A minibinder against CheE, substitution by substitution

We start with a helical minibinder of 92 residues, lying with its second and third helices against the chemotaxis protein CheE from Brevundimonas. Every structure and binding effect here is a model's prediction, and none is an experimental finding.

The target: MSPRAPSVAFVPRNRLSKILSSLNRKAFAEHVEAAEREVERIAPVLGASIEGDVQALIRLCRQDEADIFAQSREIGWLALKIVESARLARRHELADAAEGVWEMIDALSARGVWHTEALRVHVEALLALTSEAGIDPAQRQVISRELLRMRAAVGAKDS

The starting binder: DESRELKREARKVYDELKIQIRRLEKRVSPEDRPLVKKLDKLAKRPMRLFSRSDDPEIVSALLRIMKHLLEALEEFLREADDDDDDDRRRRR

Computed backbone of the complex, before any changes:
Amino acid sequence: MSPRAPSVAFVPRNRLSKILSSLNRKAFAEHVEAAEREVERIAPVLGASIEGDVQALIRLCRQDEADIFAQSREIGWLALKIVESARLARRHELADAAEGVWEMIDALSARGVWHTEALRVHVEALLALTSEAGIDPAQRQVISRELLRMRAAVGAKDS
Amino acid sequence: DESRELKREARKVYDELKIQIRRLEKRVSPEDRPLVKKLDKLAKRPMRLFSRSDDPEIVSALLRIMKHLLEALEEFLREADDDDDDDRRRRR
């Protein structure tokens, strides 16, 4: 092994350095593309995970208001998990709706607002959005806008 | 166990990724900036999901995503080392 690690100085004026930077860019892009292919490969597993998490939210939010309130930390945690799963799977409206669920939960400590029925509506919208085959893109945008309007109307969103 | 071990490894990879992404942002030309921004976006989301998932298949794939991104950075640095070697020969 050569102790070449200490000699990693980059010399911008070097013509060969410019050529190697071009080759480096190609290799860089190939590895980024490989990472993107892994995202696509795991998309069905992410979809199944999202479906399970949404069903869990539905069960939690169909309970009486007192029970929903007592389990609000778990509801928020599941919502954030769905957000990150959906963003990775590039399902933006689903991620936005799940973030809305989290915002409804967070509104109590942040703004003194709790609205059980608005929360339930958000969770039911998640269920509808989970099935991509059942909703066209225009419908997903309508749902997203209506949820945002609802959060603003109940005071769960900052003006 | 398996999920915990993978998560521990993922944190190490992510910490290194963030450091190297910052270094690249300072050095890349404007034409390469979109690639670095894509790398930053791709690295951020897997790490956020690691803390919330125990599914071994998901955790393993997230780690593979992170390792590919780190390899992208290492290819960039490897090419820089080769250029440095050529400079040494020219100075002799």
């Amino acid at each position: 092994m050569s102790p070449r690690a200490p000699s990693v100085a980059f010399v911008p004026r070097n013509r060969l350095s410019k050529i190697l930077s071009s080759l480096n860019r190609k290799a860089f892009a190939e590895h980024v593309e490989a990472a993107e292919r892994e995202v696509e490969r795991i998309a069905p597993v992410l979809g199944a995970s999202i479906e399970g998490d949404v069903q869990a939210l539905i069960r939690l939010c169909r309970q009486d208001e007192a029970d929903i309130f007592a389990q609000s930390r778990e509801i928020g945690w599941l919502a954030l998990k769905i957000v990150e799963s959906a963003r990775l799977a590039r399902r933006h409206e689903l991620a936005d709706a799940a973030e809305g669920v989290w915002e409804m939960i967070d509104a109590l400590s942040a703004r003194g607002v709790w609205h059980t029925e608005a929360l339930r509506v958000h969770v039911e919208a998640l269920l509808a959005l989970t099935s991509e085959a059942g909703i066209d893109p225009a419908q997903r945008q309508v749902i997203s806008r209506e949820l945002l309007r609802m959060r603003a109307a109940v005071g769960a969103k900052d003006s | 166990d398996e999920s915990r071990e993978l998560k521990r490894e993922a944190r190490k990879v992510y910490d290194e990724l963030k450091i190297q992404i910052r270094r690249l942002e300072k050095r890349v030309s404007p034409e390469d900036r979109p690639l670095v921004k894509k790398l930053d976006k791709l690295a951020k989301r897997p790490m956020r999901l690691f803390s919330r998932s125990d599914d071994p298949e998901i955790v393993s794939a997230l780690l593979r995503i992170m390792k590919h991104l780190l390899e992208a950075l290492e290819e960039f640095l490897r090419e820089a080392d080769d250029d440095d070697d050529d400079d040494r020969r020219r100075r002799r």

The binder's second helix pairs Glu31 and Asp32 with target Arg25 and reaches across to target residues 77 to 88. Its third helix follows the target from Val45 back to Leu20. Each round alters the best design so far, which we call the reference.

We begin with A61W, at an alanine that rests against target Ile42. With the reference as the baseline, this lowers predicted affinity. The tryptophan reaches target Glu38, Arg41 and Ile42, but the binder shifts and its Glu57 loses target Val45. The ring is probably too bulky here.

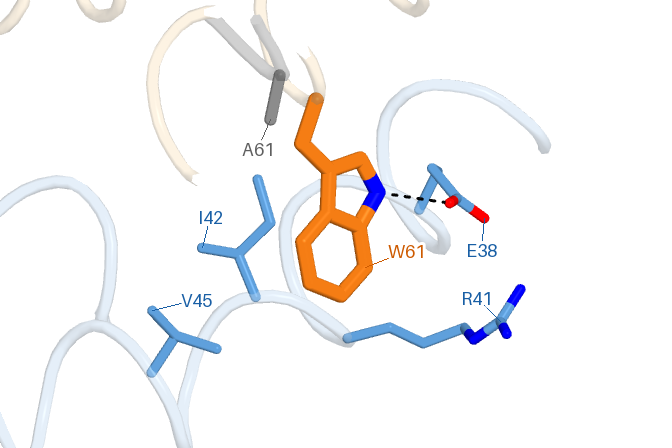
A61W beside target Glu38, Arg41, Ile42 and Val45, with the old side chain gray, the new one orange and the target's residues blue. Each close-up shows one of several predicted models, with close polar atoms joined by dashes; the description keeps to bonds found in a majority of the models.

Next comes R27K+A72Y. Binder Arg27 has no steady partner, while Ala72 sits against target Phe28 and His31. Carrying both, the binder is predicted to bind worse than the reference. The lysine grazes target Arg13 and Ser17, the tyrosine keeps the alanine's partners, and the pose moves. Crowding at 72 is plausible, though neither substitution is tested alone.

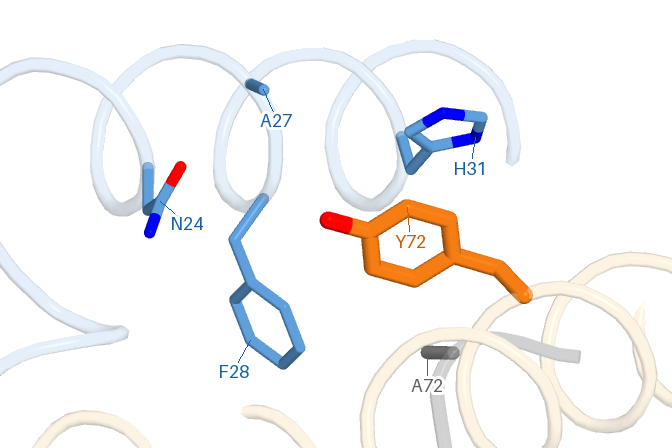
A72Y near target Asn24, Ala27, Phe28 and His31, with the old binder overlaid on the new pose.

R90F replaces a binder arginine that makes no lasting contact. The binder is expected to bind the target about as before. The phenylalanine finds no partner either, which may be why little changes despite a shift in pose.

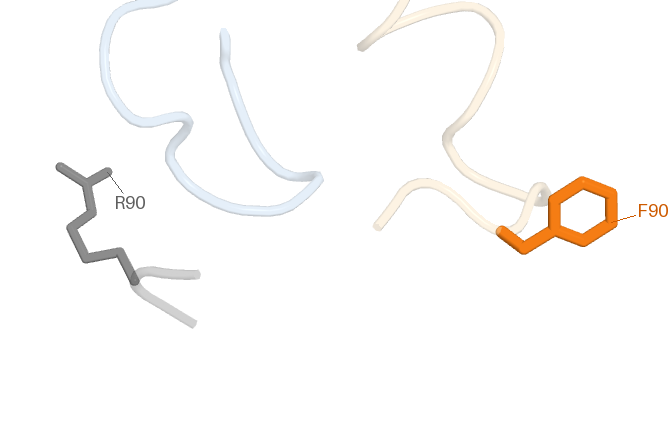
R90F, with the old binder overlaid on the new pose and no target residue near enough to draw.

L42Y changes a leucine that only brushes target Val32 and Glu36. Predicted affinity stays near baseline. The tyrosine hydrogen-bonds to that glutamate, but an exposed hydrogen bond competes with water and may add little. We keep the starting design.

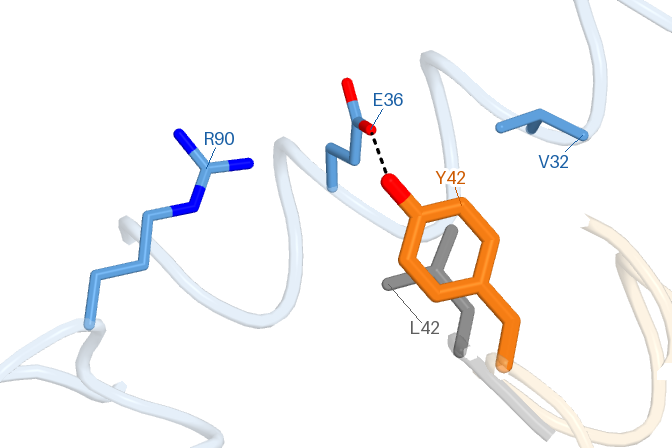
L42Y with target Val32, Glu36 and Arg90.

Now take A10I+R90F, at two binder positions without steady target contacts. Carrying this pair, the binder is predicted to bind better, and it becomes the reference. The pose shifts, yet neither new residue engages the target, so the contacts offer no explanation. Since R90F alone was neutral, Ile10 presumably matters, by itself or together with Phe90.

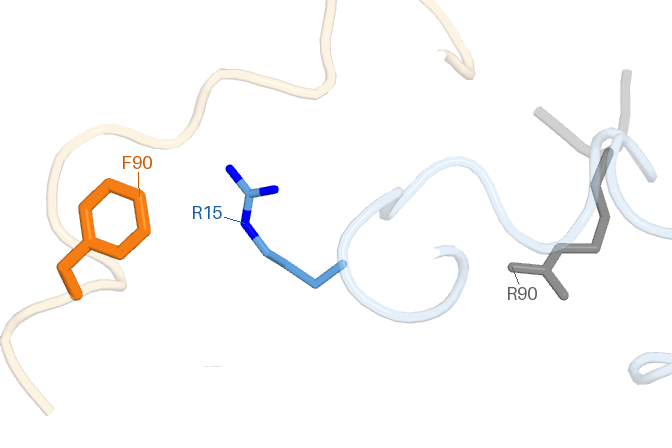
R90F near target Arg15, with the old binder overlaid on the new pose.

In F76I+D84E, the outgoing phenylalanine touches target Leu20 and Phe28, and the aspartate forms a salt bridge with target Arg15. The binder is now expected to bind less readily. Isoleucine holds only Phe28, and the glutamate loses the bridge despite having the same charge. Either loss could be responsible.

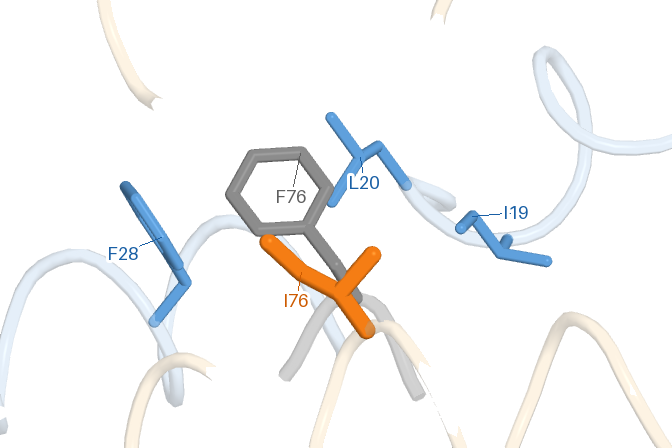
F76I with target Ile19, Leu20 and Phe28, the old binder overlaid on the new pose.

H68Y alters a histidine lying over target Ala34 and Ala35. Against the reference, it lowers computed affinity. The tyrosine trades Ala35 for target Glu38 as the binder shifts, suggesting that the longer ring overshoots this small patch of alanines.

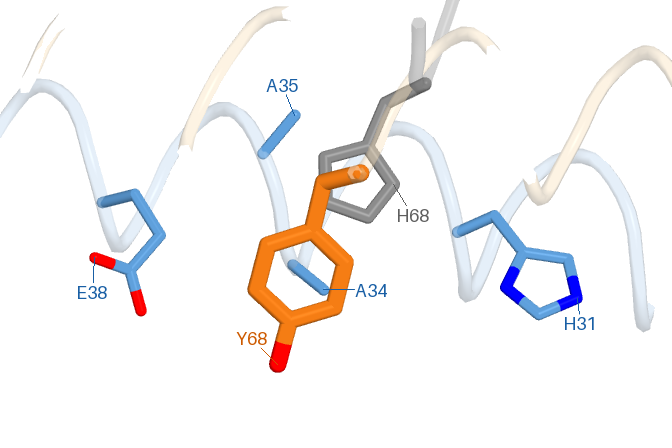
H68Y facing target His31, Ala34, Ala35 and Glu38.

H68S+D81E changes the same histidine, along with a binder aspartate that has no regular partner. With these, the binder is predicted to bind far worse. Serine reaches only target Ala35, Glu81 stays unengaged, and binder Arg64 loses its salt bridge to target Glu38. Serine may be too short, although the pair leaves the blame uncertain.

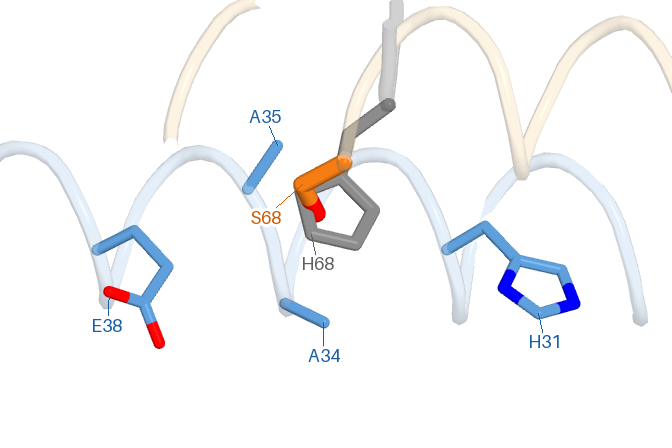
H68S facing target His31, Ala34, Ala35 and Glu38.

A61G returns to the alanine against target Ile42. The binder is now expected to bind more readily, and we carry this forward as the reference. Glycine scarcely meets Ile42, but the pose adjusts and binder Arg45 gains a hydrogen bond to the backbone of target Leu88. Glycine usually costs helix stability, but this result and the tryptophan's together suggest that room matters more here.

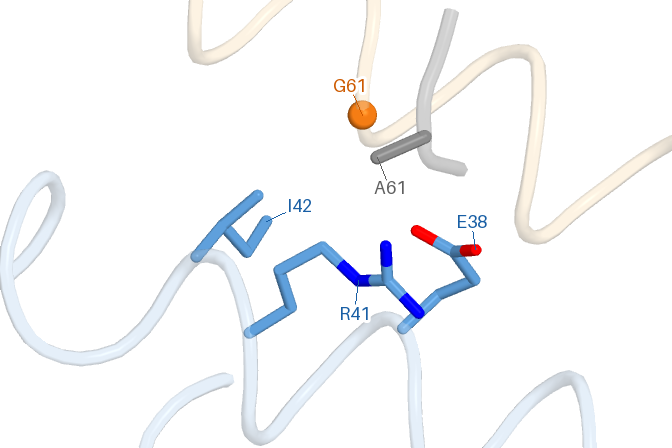
A61G beside target Glu38, Arg41 and Ile42.

E71T substitutes a glutamate that leans on target His31. Relative to the new reference, predicted affinity falls sharply. Threonine hardly reaches the histidine, the binder moves, and its Arg45 lets go of target Leu88. A short, branched side chain apparently cannot provide the same support.

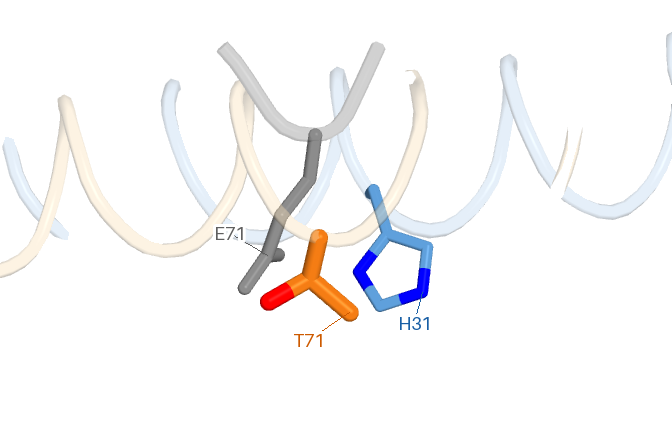
E71T opposite target His31.

In L62P+E75Q, the leucine lightly touches target Ile42 and Leu88, and the glutamate lies against target Ala27. Carrying both, the binder is predicted to bind far worse. The model cannot place it reliably, so we have no new contacts to read. Proline is the likelier culprit, since it breaks backbone hydrogen bonding within a helix.

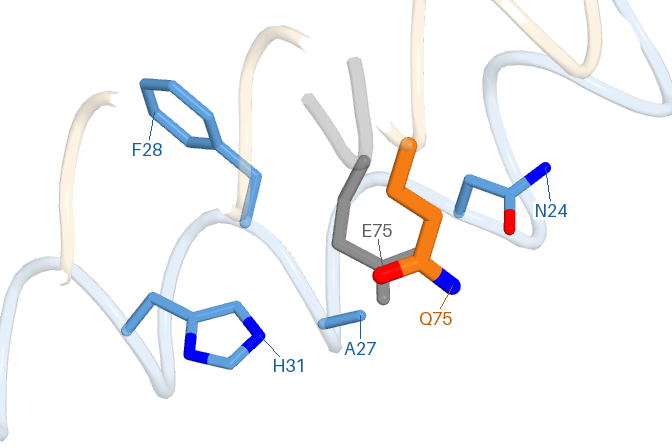
E75Q near target Asn24, Ala27, Phe28 and His31, with the variant overlaid on the earlier design's pose.

L35T+E71T changes a leucine against target Phe28 and the glutamate against target His31. The binder is expected to bind much less readily. Thr35 still meets Phe28, while Thr71 loses the histidine. E71T alone caused a large drop, so we learn little about position 35.

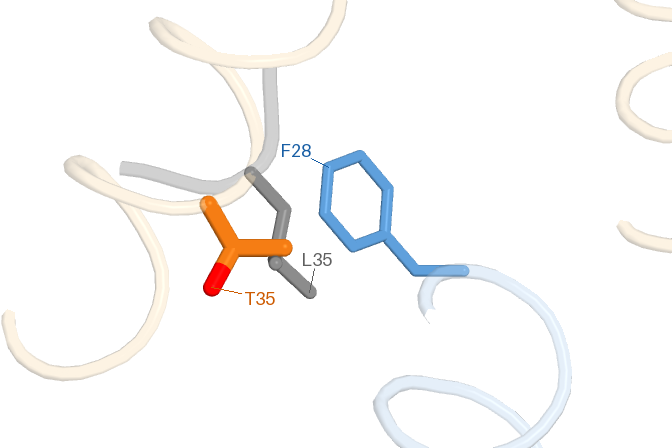
L35T next to target Phe28.

R64K+E75A takes away the arginine that bridges to target Glu38 and the glutamate on target Ala27. Computed affinity remains about at baseline. Lysine still lies along Glu38, without the salt bridge and near the like charge of target Arg41, while alanine skims target Asn24 and Ala27. Neither original side chain seems essential, and the reference stands.

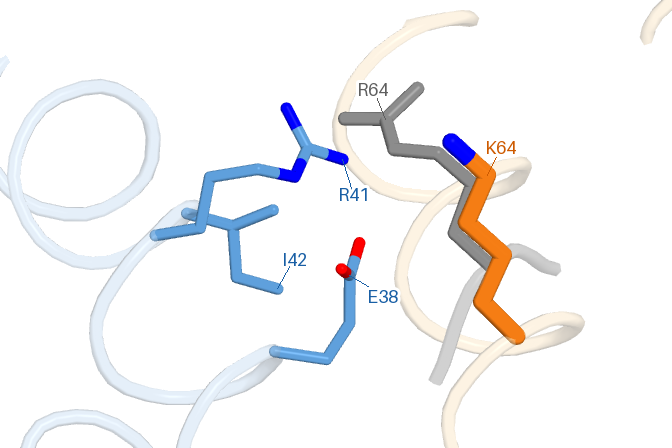
R64K with target Glu38, Arg41 and Ile42.

With L49K+S53Y, we change a leucine covering target Glu84 and Ser85, and a loop serine just within reach of target Lys81. The resulting binder is predicted to bind far worse. Lysine meets target Leu80 and Glu84, while tyrosine contacts target Leu46 and Lys81 and hydrogen-bonds to Ser85. Despite those additions, binder Arg45 loses its backbone hydrogen bond. Burying a charge in place of leucine may be costly, or the tyrosine may intrude.

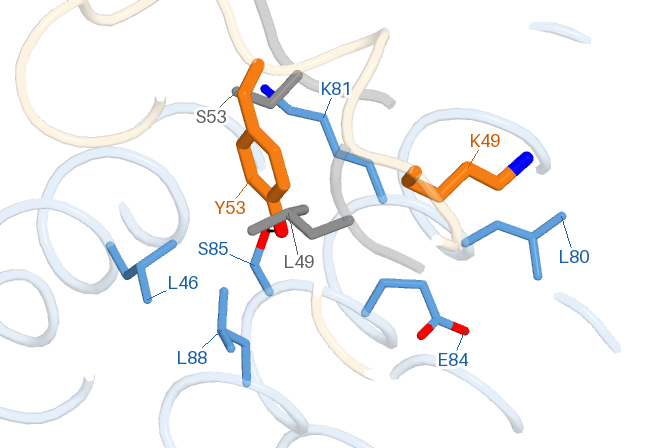
L49K+S53Y among target Leu46, Leu80, Lys81, Glu84, Ser85 and Leu88.

H68N+E79A replaces the histidine over target Ala34 and Ala35, and a glutamate that touches target Ser21 and hydrogen-bonds to Asn24. The binder is expected to bind much as before, so the reference stays. Asparagine covers both alanines, as neither tyrosine nor serine did, which suggests a suitable size. Ala79 meets target Ser22 and Leu23, with a backbone hydrogen bond to Ser22. Binder Arg45 loses target Leu88 here too, so that contact cannot be the whole story.

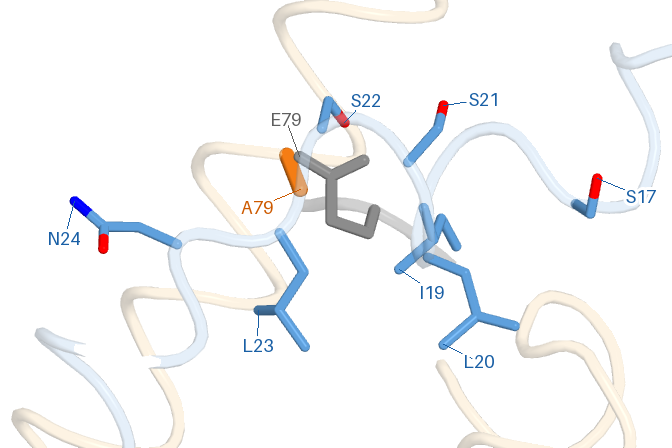
E79A beside target Ser17 and the stretch from Ile19 to Asn24.

L49A+R52M changes the leucine on target Glu84 and Ser85, and an arginine stretched along target Leu80 and Lys81. Against the reference, it greatly lowers predicted affinity. Alanine makes only glancing contact with target Glu84 and Leu88, and methionine lies against target Trp77 and Lys81. Both pairs that remove Leu49 fare badly, which implicates the leucine without isolating it.

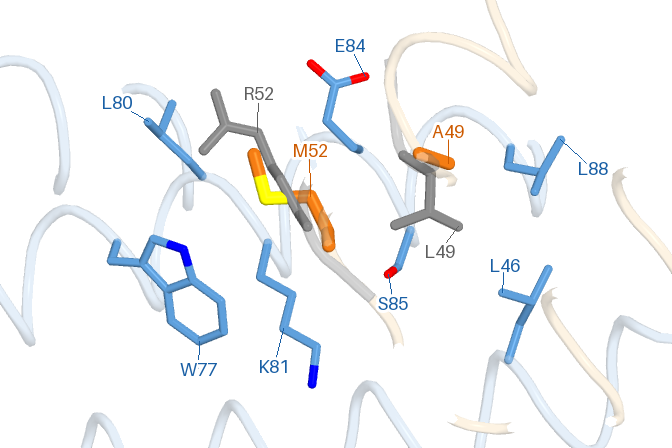
L49A+R52M among target Leu46, Trp77, Leu80, Lys81, Glu84, Ser85 and Leu88.

The best design overall is therefore A10I+A61G+R90F. It is predicted to bind far better than the start, with a confidently modelled interface.

Its sequence: DESRELKREIRKVYDELKIQIRRLEKRVSPEDRPLVKKLDKLAKRPMRLFSRSDDPEIVSGLLRIMKHLLEALEEFLREADDDDDDDRRFRR

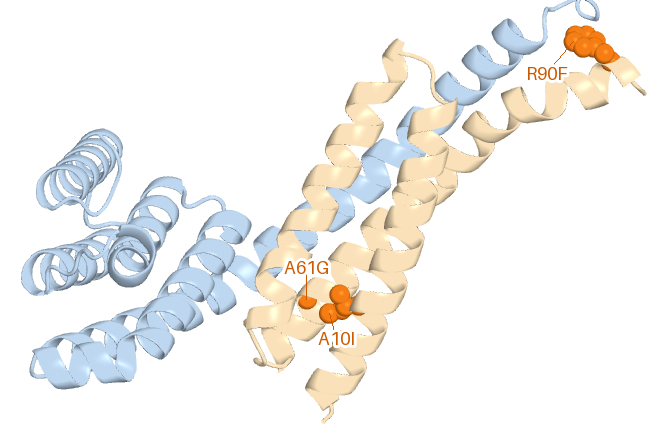
The final complex, with the target pale blue, the binder pale orange and the side chains that differ from the start as orange spheres.

So what does CheE want? The modelled interface rests on nonpolar binder residues: Leu35, Leu39, Ala72 and Phe76 around target Phe28, Ile58 on target Val45 and Leu46, Ile65 on target Val39, and Leu69 on target Ala35. Binder Glu31 and Asp32 answer target Arg25. Most of these are never varied, so their importance is inferred from the structure.

In the binder, the predictions favor glycine at 61, a medium-sized histidine or asparagine at 68, and glutamate over threonine at 71. Less certainly, they favor keeping Leu49 and Arg52 against the target helix bearing Glu84, and they prefer Ile10 with Phe90 for reasons the contacts do not reveal. Positions 42, 64, 75 and 79 appear more forgiving. The predictions argue against large rings at 61, 68 and perhaps 72, against proline within the third helix, and against assuming that added contacts make a better design.